Sequence variants of a nanobody designed against HsaB

The target is HsaB, the reductase subunit of a flavin-dependent monooxygenase from Actinomycetota.

Target sequence: MNRQTPAATAPGGGPSDDPDLFRQVLGHYPTGVTVVTAKEPDGTPVGMVIGSFTSVSLDPPLVAFLPGRSSTTWPRIMAGGAFCVNVLAAGQEGRCRDVSAKAPDVFDRHPWRGAPSGSPVLAGAVAWIDCDIADVWTLGDHYFVLGRVRELGVEKTGVSPLVFSRGRLAPLPPRRDHDESADYTWPDWF

Starting nanobody, numbered sequentially along the chain: EVQLVESGGGLVQPGGSLRLSCAASGRLTVVLLEAWYRQAPGKGRELVAGINMFNKIDYADSVKGRFTISRDNAKNTLYLQMNSLRPEDTAVYYCVAVFRRYNYGDKGSAVDVEYWGQGTLVTVSS

Predicted starting complex, target first:
Amino acid sequence: MNRQTPAATAPGGGPSDDPDLFRQVLGHYPTGVTVVTAKEPDGTPVGMVIGSFTSVSLDPPLVAFLPGRSSTTWPRIMAGGAFCVNVLAAGQEGRCRDVSAKAPDVFDRHPWRGAPSGSPVLAGAVAWIDCDIADVWTLGDHYFVLGRVRELGVEKTGVSPLVFSRGRLAPLPPRRDHDESADYTWPDWF
Amino acid sequence: EVQLVESGGGLVQPGGSLRLSCAASGRLTVVLLEAWYRQAPGKGRELVAGINMFNKIDYADSVKGRFTISRDNAKNTLYLQMNSLRPEDTAVYYCVAVFRRYNYGDKGSAVDVEYWGQGTLVTVSS
Repeated sequence: MNRQTPAATAPGGGPSDDPDLFRQVLGHYPTGVTVVTAKEPDGTPVGMVIGSFTSVSLDPPLVAFLPGRSSTTWPRIMAGGAFCVNVLAAGQEGRCRDVSAKAPDVFDRHPWRGAPSGSPVLAGAVAWIDCDIADVWTLGDHYFVLGRVRELGVEKTGVSPLVFSRGRLAPLPPRRDHDESADYTWPDWF
Repeated sequence: EVQLVESGGGLVQPGGSLRLSCAASGRLTVVLLEAWYRQAPGKGRELVAGINMFNKIDYADSVKGRFTISRDNAKNTLYLQMNSLRPEDTAVYYCVAVFRRYNYGDKGSAVDVEYWGQGTLVTVSS
């Protein structure tokens, strides 16, 4: 199969002139699926689905997520000053969709408990990371939100996490317990 | 530090239109409020239009229906579209933004900082 001529555009025609290619290429990078939850100052729970989440530092313990600047949910999270990152498990695809659709009763229909900040820890999630907002950067059409970790925990072991790849949600396949050579404990991975 | 730079002012006839721009640069955090203020000769500064972090917009009564505030997040630019201009709209127009700045190492040390541009003159005259 012959390669096409490289898609060199005219000067100034980089990734911003072809957002479909940007999304297509980056869609090949699989991510976990998170719901970032918070309490508004009046105690109203709020959440948003985030795939762009990462650890930042072990000491001090820092994480980050990148909400869009057009988000109507991010200002509600910011107003409370704290948030909790919920790592979604297989079987939580419906909760992911309900949060994305901004269903008004999503926190009434899906069990949760308060993290130390008061931010919801979603029942059935794999793990949770409860944070204060430590800093926010404006980077293009997104914010970079730095969280200082208050507390964190694993809710269930042996549960497959939910994965997002090429526009689709899917569970991570079960790991075979007898293949210990696949376990990584690399210090530089974090 | 944040810098705000206004442009687009000038001389225009009554009934005309003008579009003001305010470009933000520097260490941009999260914006809580963006607004246009104006100051006519011999008068104090007054709010013209504002937009907050929840995208709620507020206009002075004297400009409702004639002026439109908007923003372009990709360019970090705030706009004021001014239509049906009147002589009483003659003023220096200022861009104002309030940003939240965090103290990385200390609880409750976030502060809100207000920045002003240098202003752009709008003259509405025959």

Every structure and every change in binding described here is a computed prediction, and none has been measured.

1. Thr29Leu, in CDR1, is predicted to diminish binding sharply compared with the starting design. The nanobody's Thr29 hydrogen-bonds through its backbone to Thr138, in a loop of the target, whereas the leucine variant has no reliably modelled binding position. The original bond does not use the side chain, so a reasonable inference is that the bulkier leucine keeps this stretch of backbone from settling against the target. The starting design remains the current lead.

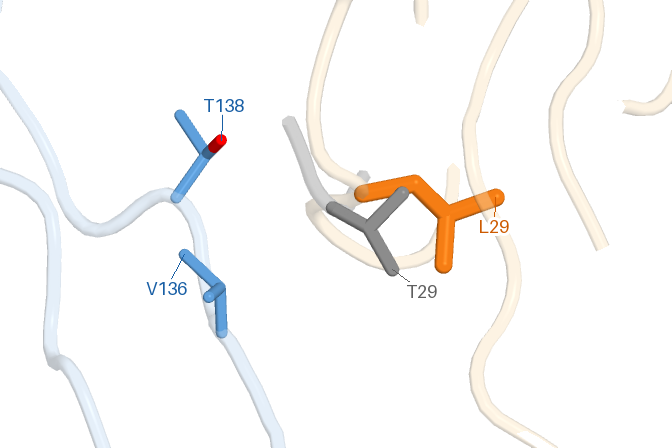
Thr29Leu near target Val136 and Thr138, with the old side chain in gray, the new one in orange and the target's residues in blue. The close-ups each come from a single predicted structure, whose polar contacts are dashed; the text follows the consensus of the predictions, so the two can differ.

2. Arg27Phe, also in CDR1, scores far below the current lead. The arginine forms a salt bridge with target Asp135 and lies against Trp137 on the same strand. Phenylalanine could in principle stack on a tryptophan, but it cannot pair with a carboxylate, and no dependable complex emerges. Losing the charge may be the problem, as may replacing a flexible side chain with a rigid ring.

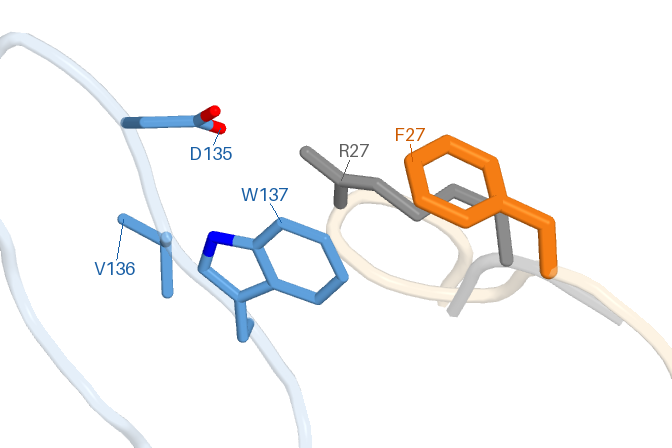
Arg27Phe beside target Asp135, Val136 and Trp137.

3. Tyr102Leu, in CDR3, is computed to be strongly unfavorable. The tyrosine rests along a target strand, covering Ile133, Ala134, Asp135 and Val136. With leucine, the nanobody's placement becomes uncertain. Hydrophobicity alone is apparently not enough here, perhaps because a short, branched side chain cannot cover a strand the way a broad, flat ring does.

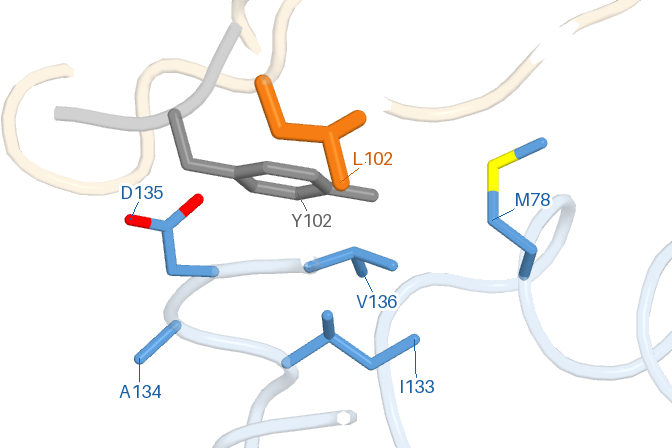
Tyr102Leu with target Met78 and the strand from Ile133 to Val136.

4. Thr29Gly is expected to enhance affinity greatly. Glycine keeps the backbone hydrogen bond to target Thr138 while the surrounding contacts adjust. The nanobody's Val31 gains a backbone hydrogen bond to target Tyr143, and its Tyr104 now meets target Asp135. Its Leu28 still bonds to target Thr138, though no longer backbone to backbone, while its Leu32 and Tyr102 ease away from target Met78 and Ala134, respectively. Glycine takes up little room and allows backbone angles that other residues resist, which probably lets CDR1 fit the surface better. This variant becomes the current lead.

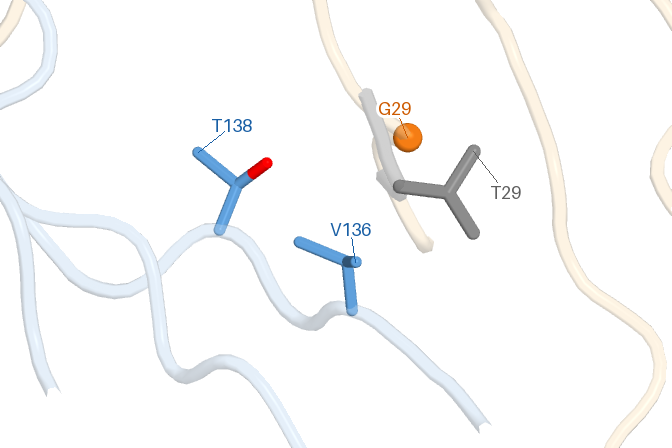
Thr29Gly near target Val136 and Thr138.

5. Val98Lys, in CDR3, is predicted to boost binding. Neither valine nor lysine makes a lasting contact with the target, and the salt bridge from the nanobody's Arg27 to target Asp135 drops out, so the contacts do not explain the gain. An indirect effect on loop shape or overall charge is possible. The mutation joins Thr29Gly in the current lead.

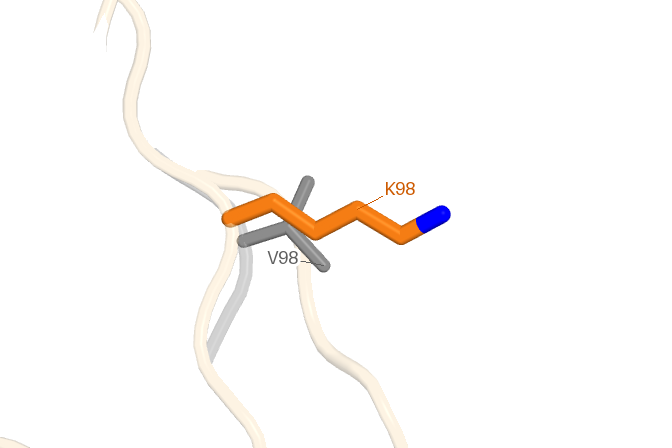
Val98Lys, with no target residue close enough to be drawn.

6. Tyr104Asn, further along CDR3, scores below the current lead. The tyrosine sits against target Leu62, Ala134, Asp135 and Leu146, a largely nonpolar patch formed by strands. Asparagine is shorter and more polar, and it only grazes Asp135. The nanobody's Arg27 recovers its salt bridge with that aspartate, but this seemingly cannot make up for leaving the leucines uncovered. Tyr104 stays.

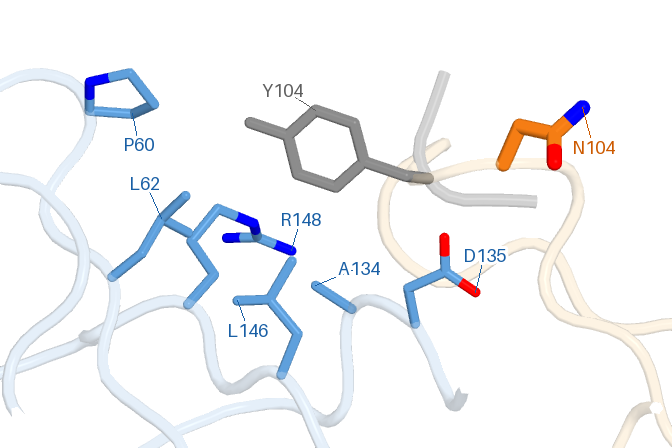
Tyr104Asn among target Leu62, Ala134, Asp135 and Leu146.

7. Leu28Asn, in CDR1, is expected to hurt considerably. Leucine both leans on target Thr138 and bonds to it through the backbone, while asparagine offers a hydrogen bond without the nonpolar contact. The nanobody's framework is affected too. Its Asn73 and Asn76 lose their hydrogen bonds to target Arg69, Asn73 picks up a contact with target Asp141, and framework Arg71 ends up near the like-charged Arg69. This suggests that the leucine helps set the angle at which the whole nanobody meets the target.

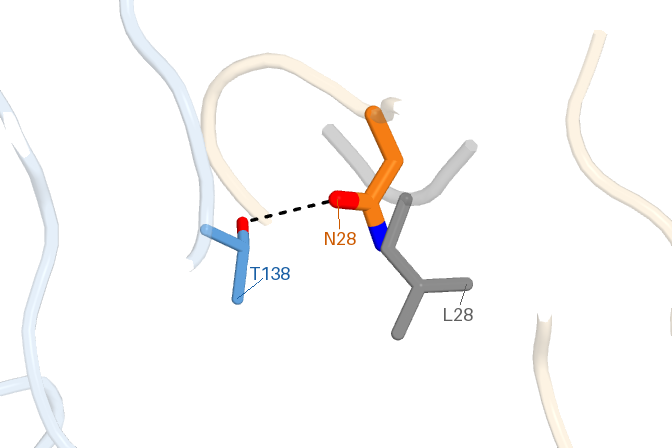
Leu28Asn next to target Thr138.

8. Tyr104Lys is expected to reduce affinity substantially. Where tyrosine covers the patch around target Leu62 and Leu146, lysine finds no consistent partner, not even the nearby Asp135. The nanobody's Arg27 regains its salt bridge and its Tyr102 reaches target Ala134 again, without rescuing the variant. Together with the asparagine result, this implies that the patch favors a broad nonpolar face over a small polar or charged group.

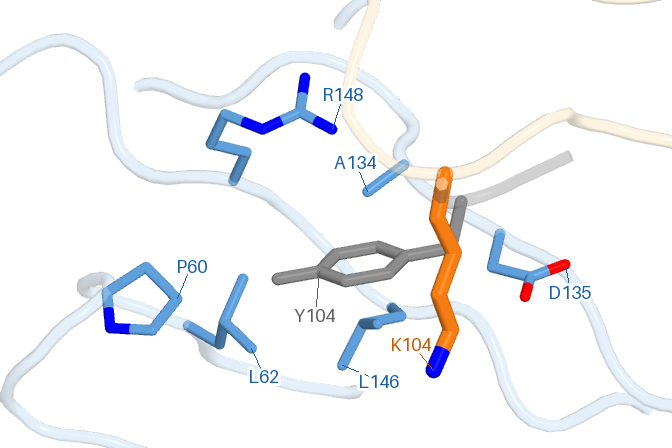
Tyr104Lys with target Leu62, Ala134, Asp135 and Leu146.

9. Gly29Ala is computed to be highly unfavorable. It adds only a methyl group to the residue whose backbone bonds to target Thr138, yet the nanobody can no longer be placed with any certainty. Alanine, threonine and leucine all fare much worse than glycine here. Most likely there is no room for a side chain, or the loop needs a conformation that only glycine adopts easily.

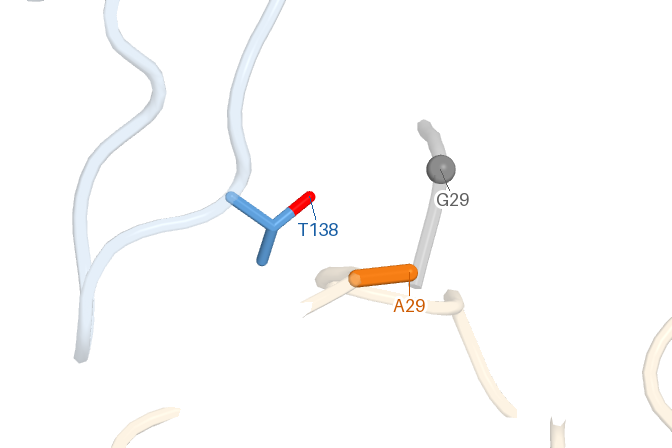
Gly29Ala beside target Thr138.

10. Val30Ile, in CDR1, scores far below the current lead. Valine nestles among target Met78, Val136 and Tyr143, where a helix meets the strands. Isoleucine keeps those neighbors and also reaches target Trp74, and the salt bridge from the nanobody's Arg27 returns. The contacts alone therefore do not account for the drop. The extra methyl group may crowd a site that valine already fills, so touching more of the target need not mean fitting it better.

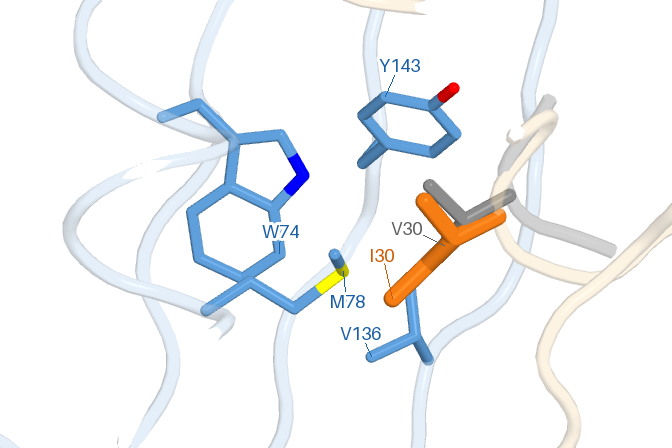
Val30Ile among target Trp74, Met78, Val136 and Tyr143.

11. Leu32Phe, also in CDR1, is predicted to diminish binding severely. In the current lead the leucine only brushes target Met78. Aromatic rings often pair well with methionine, but this variant yields no trustworthy model of the complex. With no new contacts to inspect, the cause is uncertain, although the larger ring could disturb the way the nanobody's own loops fit together.

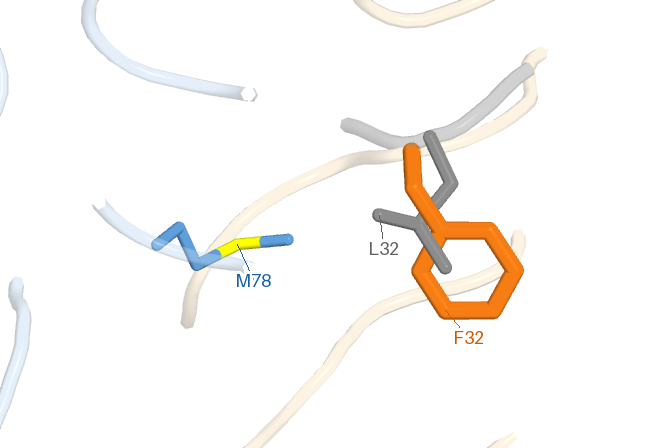
Leu32Phe near target Met78.

12. Gly105Asp, in CDR3, is computed to be favorable. Neither residue stays in touch with the target, and no contacts clearly change elsewhere, so the interface offers no direct explanation. Replacing a flexible glycine might steady the loop that carries the nanobody's Tyr102 and Tyr104, or the new charge might act at a distance. The mutation is carried forward in the current lead alongside Thr29Gly and Val98Lys.

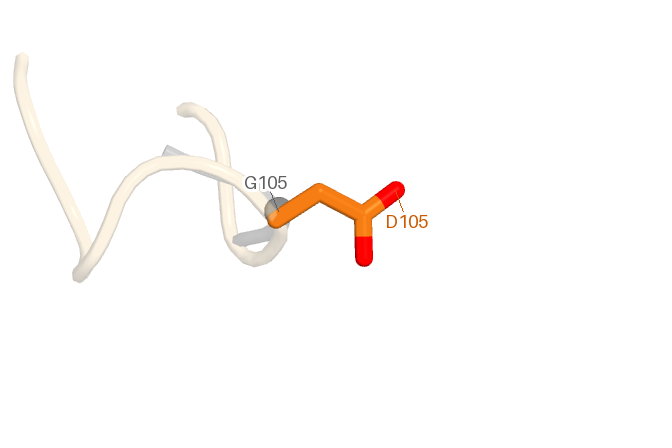
Gly105Asp, with no target residue near enough to appear.

13. Val30Phe is expected to reduce affinity. Like isoleucine, phenylalanine adds target Trp74 to valine's contacts with Met78, Val136 and Tyr143. Elsewhere, the nanobody's Arg27 settles on target Trp137, its Leu28 returns to a backbone-to-backbone bond with target Thr138, and its Glu34 forms a salt bridge with target Arg69. Against that, the backbone hydrogen bonds from nanobody Val31 to target Tyr143 and from nanobody Asn73 to target Arg69 disappear. The ring seems to be accommodated by shifting the interface. Both larger residues lose to valine, but isoleucine's penalty is the heavier, so shape probably matters as well as volume.

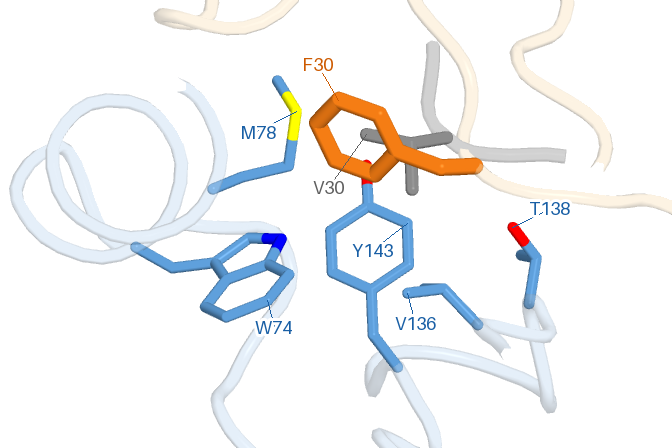
Val30Phe with target Trp74, Met78, Val136, Thr138 and Tyr143.

14. Tyr102Ile is expected to hurt badly. Isoleucine keeps the tyrosine's contacts with target Ile133 and Asp135 but misses Val136. Around it, the nanobody's Val30 reaches target Trp74, its Arg100 gains a contact with target Met78 as its Met53 loses one, and its Tyr104 bonds backbone to backbone with target Ala134. These additions do not compensate. As with leucine, the likely shortcoming is that a branched aliphatic group cannot span the strand.

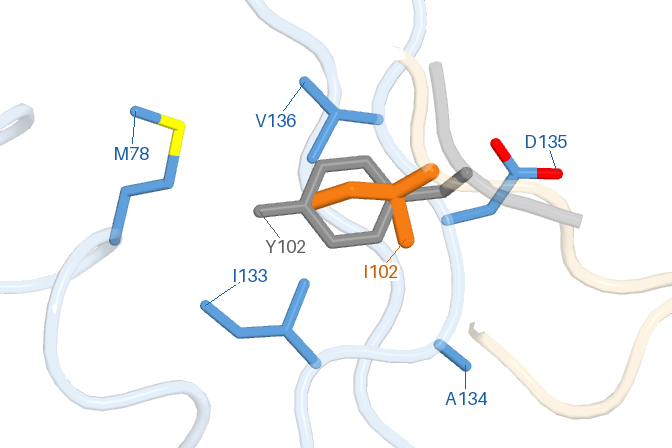
Tyr102Ile alongside target Met78, Ile133, Ala134, Asp135 and Val136.

15. Tyr102Arg scores far below the current lead. Arginine is long enough to reach across the stretch that tyrosine covers, target Ile133, Asp135 and Val136, and its charge complements the aspartate. Even so, no well-defined binding arrangement is predicted. The flanking isoleucine and valine may make this a poor place to bury a charge.

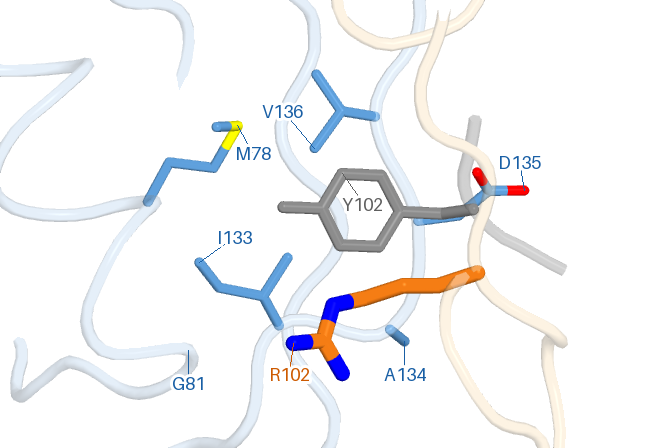
Tyr102Arg near target Met78, Gly81 and the strand from Ile133 to Val136.

16. Tyr102Lys is predicted to diminish binding greatly. The ring lying along the target strand gives way to a slender, flexible, charged chain, and the modelled complex again becomes unreliable. Since leucine, isoleucine, arginine and lysine all do poorly, the position appears to depend on tyrosine's flat aromatic shape. No other aromatic residue is tested, so the role of the hydroxyl remains open.

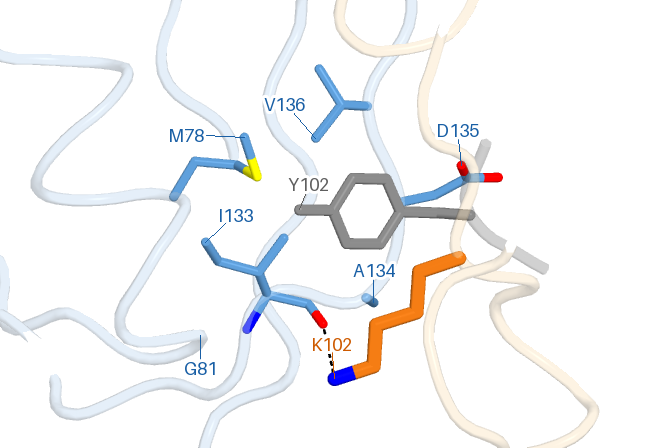
Tyr102Lys with target Met78, Gly81 and Ile133 through Val136.

The best design overall is the lead from trial 12, Thr29Gly+Val98Lys+Gly105Asp. It scores far above the starting design, and its interface is predicted with confidence.

Final sequence: EVQLVESGGGLVQPGGSLRLSCAASGRLGVVLLEAWYRQAPGKGRELVAGINMFNKIDYADSVKGRFTISRDNAKNTLYLQMNSLRPEDTAVYYCVAKFRRYNYDDKGSAVDVEYWGQGTLVTVSS

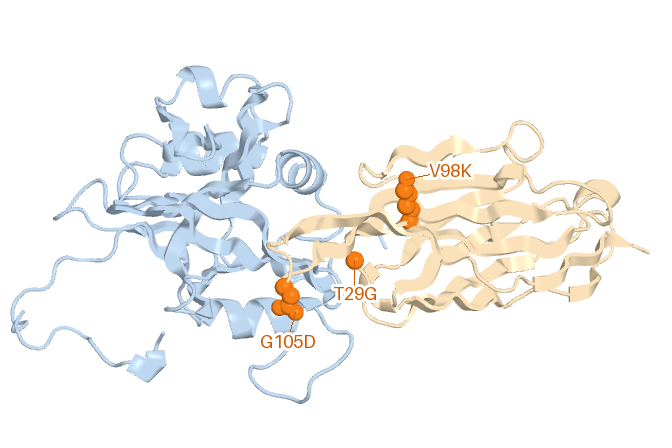
The whole final complex, with the target in pale blue, the nanobody in pale orange and the side chains that differ from the start as orange spheres.

Against this face of HsaB, the predictions favor a CDR1 whose backbone lies close enough to hydrogen-bond with target Thr138 and Tyr143. On the nanobody, that means leucine at 28, glycine at 29 and a compact valine at 30, fitted among target Met78, Val136 and Tyr143. Arginine is preferred to phenylalanine at 27, opposite target Asp135, although its salt bridge comes and goes between variants and is present in the final model.

In CDR3, the predictions favor tyrosine at both 102 and 104, the first along the target strand from Ile133 to Val136 and the second over target Leu62 and Leu146. Lysine at 98 and aspartate at 105 are expected to help without steady contact. The final model also has CDR2 Met53 and Phe54 against the target helix around Pro75, CDR2 Asn55 bonding to the backbone of target Ser70, and framework Asn73 and Asn76 holding target Arg69, but no trial varies these positions.

The changes the predictions argue against are any side chain at nanobody position 29, extra bulk at 30 or 32, a small polar residue at 28, aliphatic or positively charged replacements at 102, and small polar or positively charged ones at 104.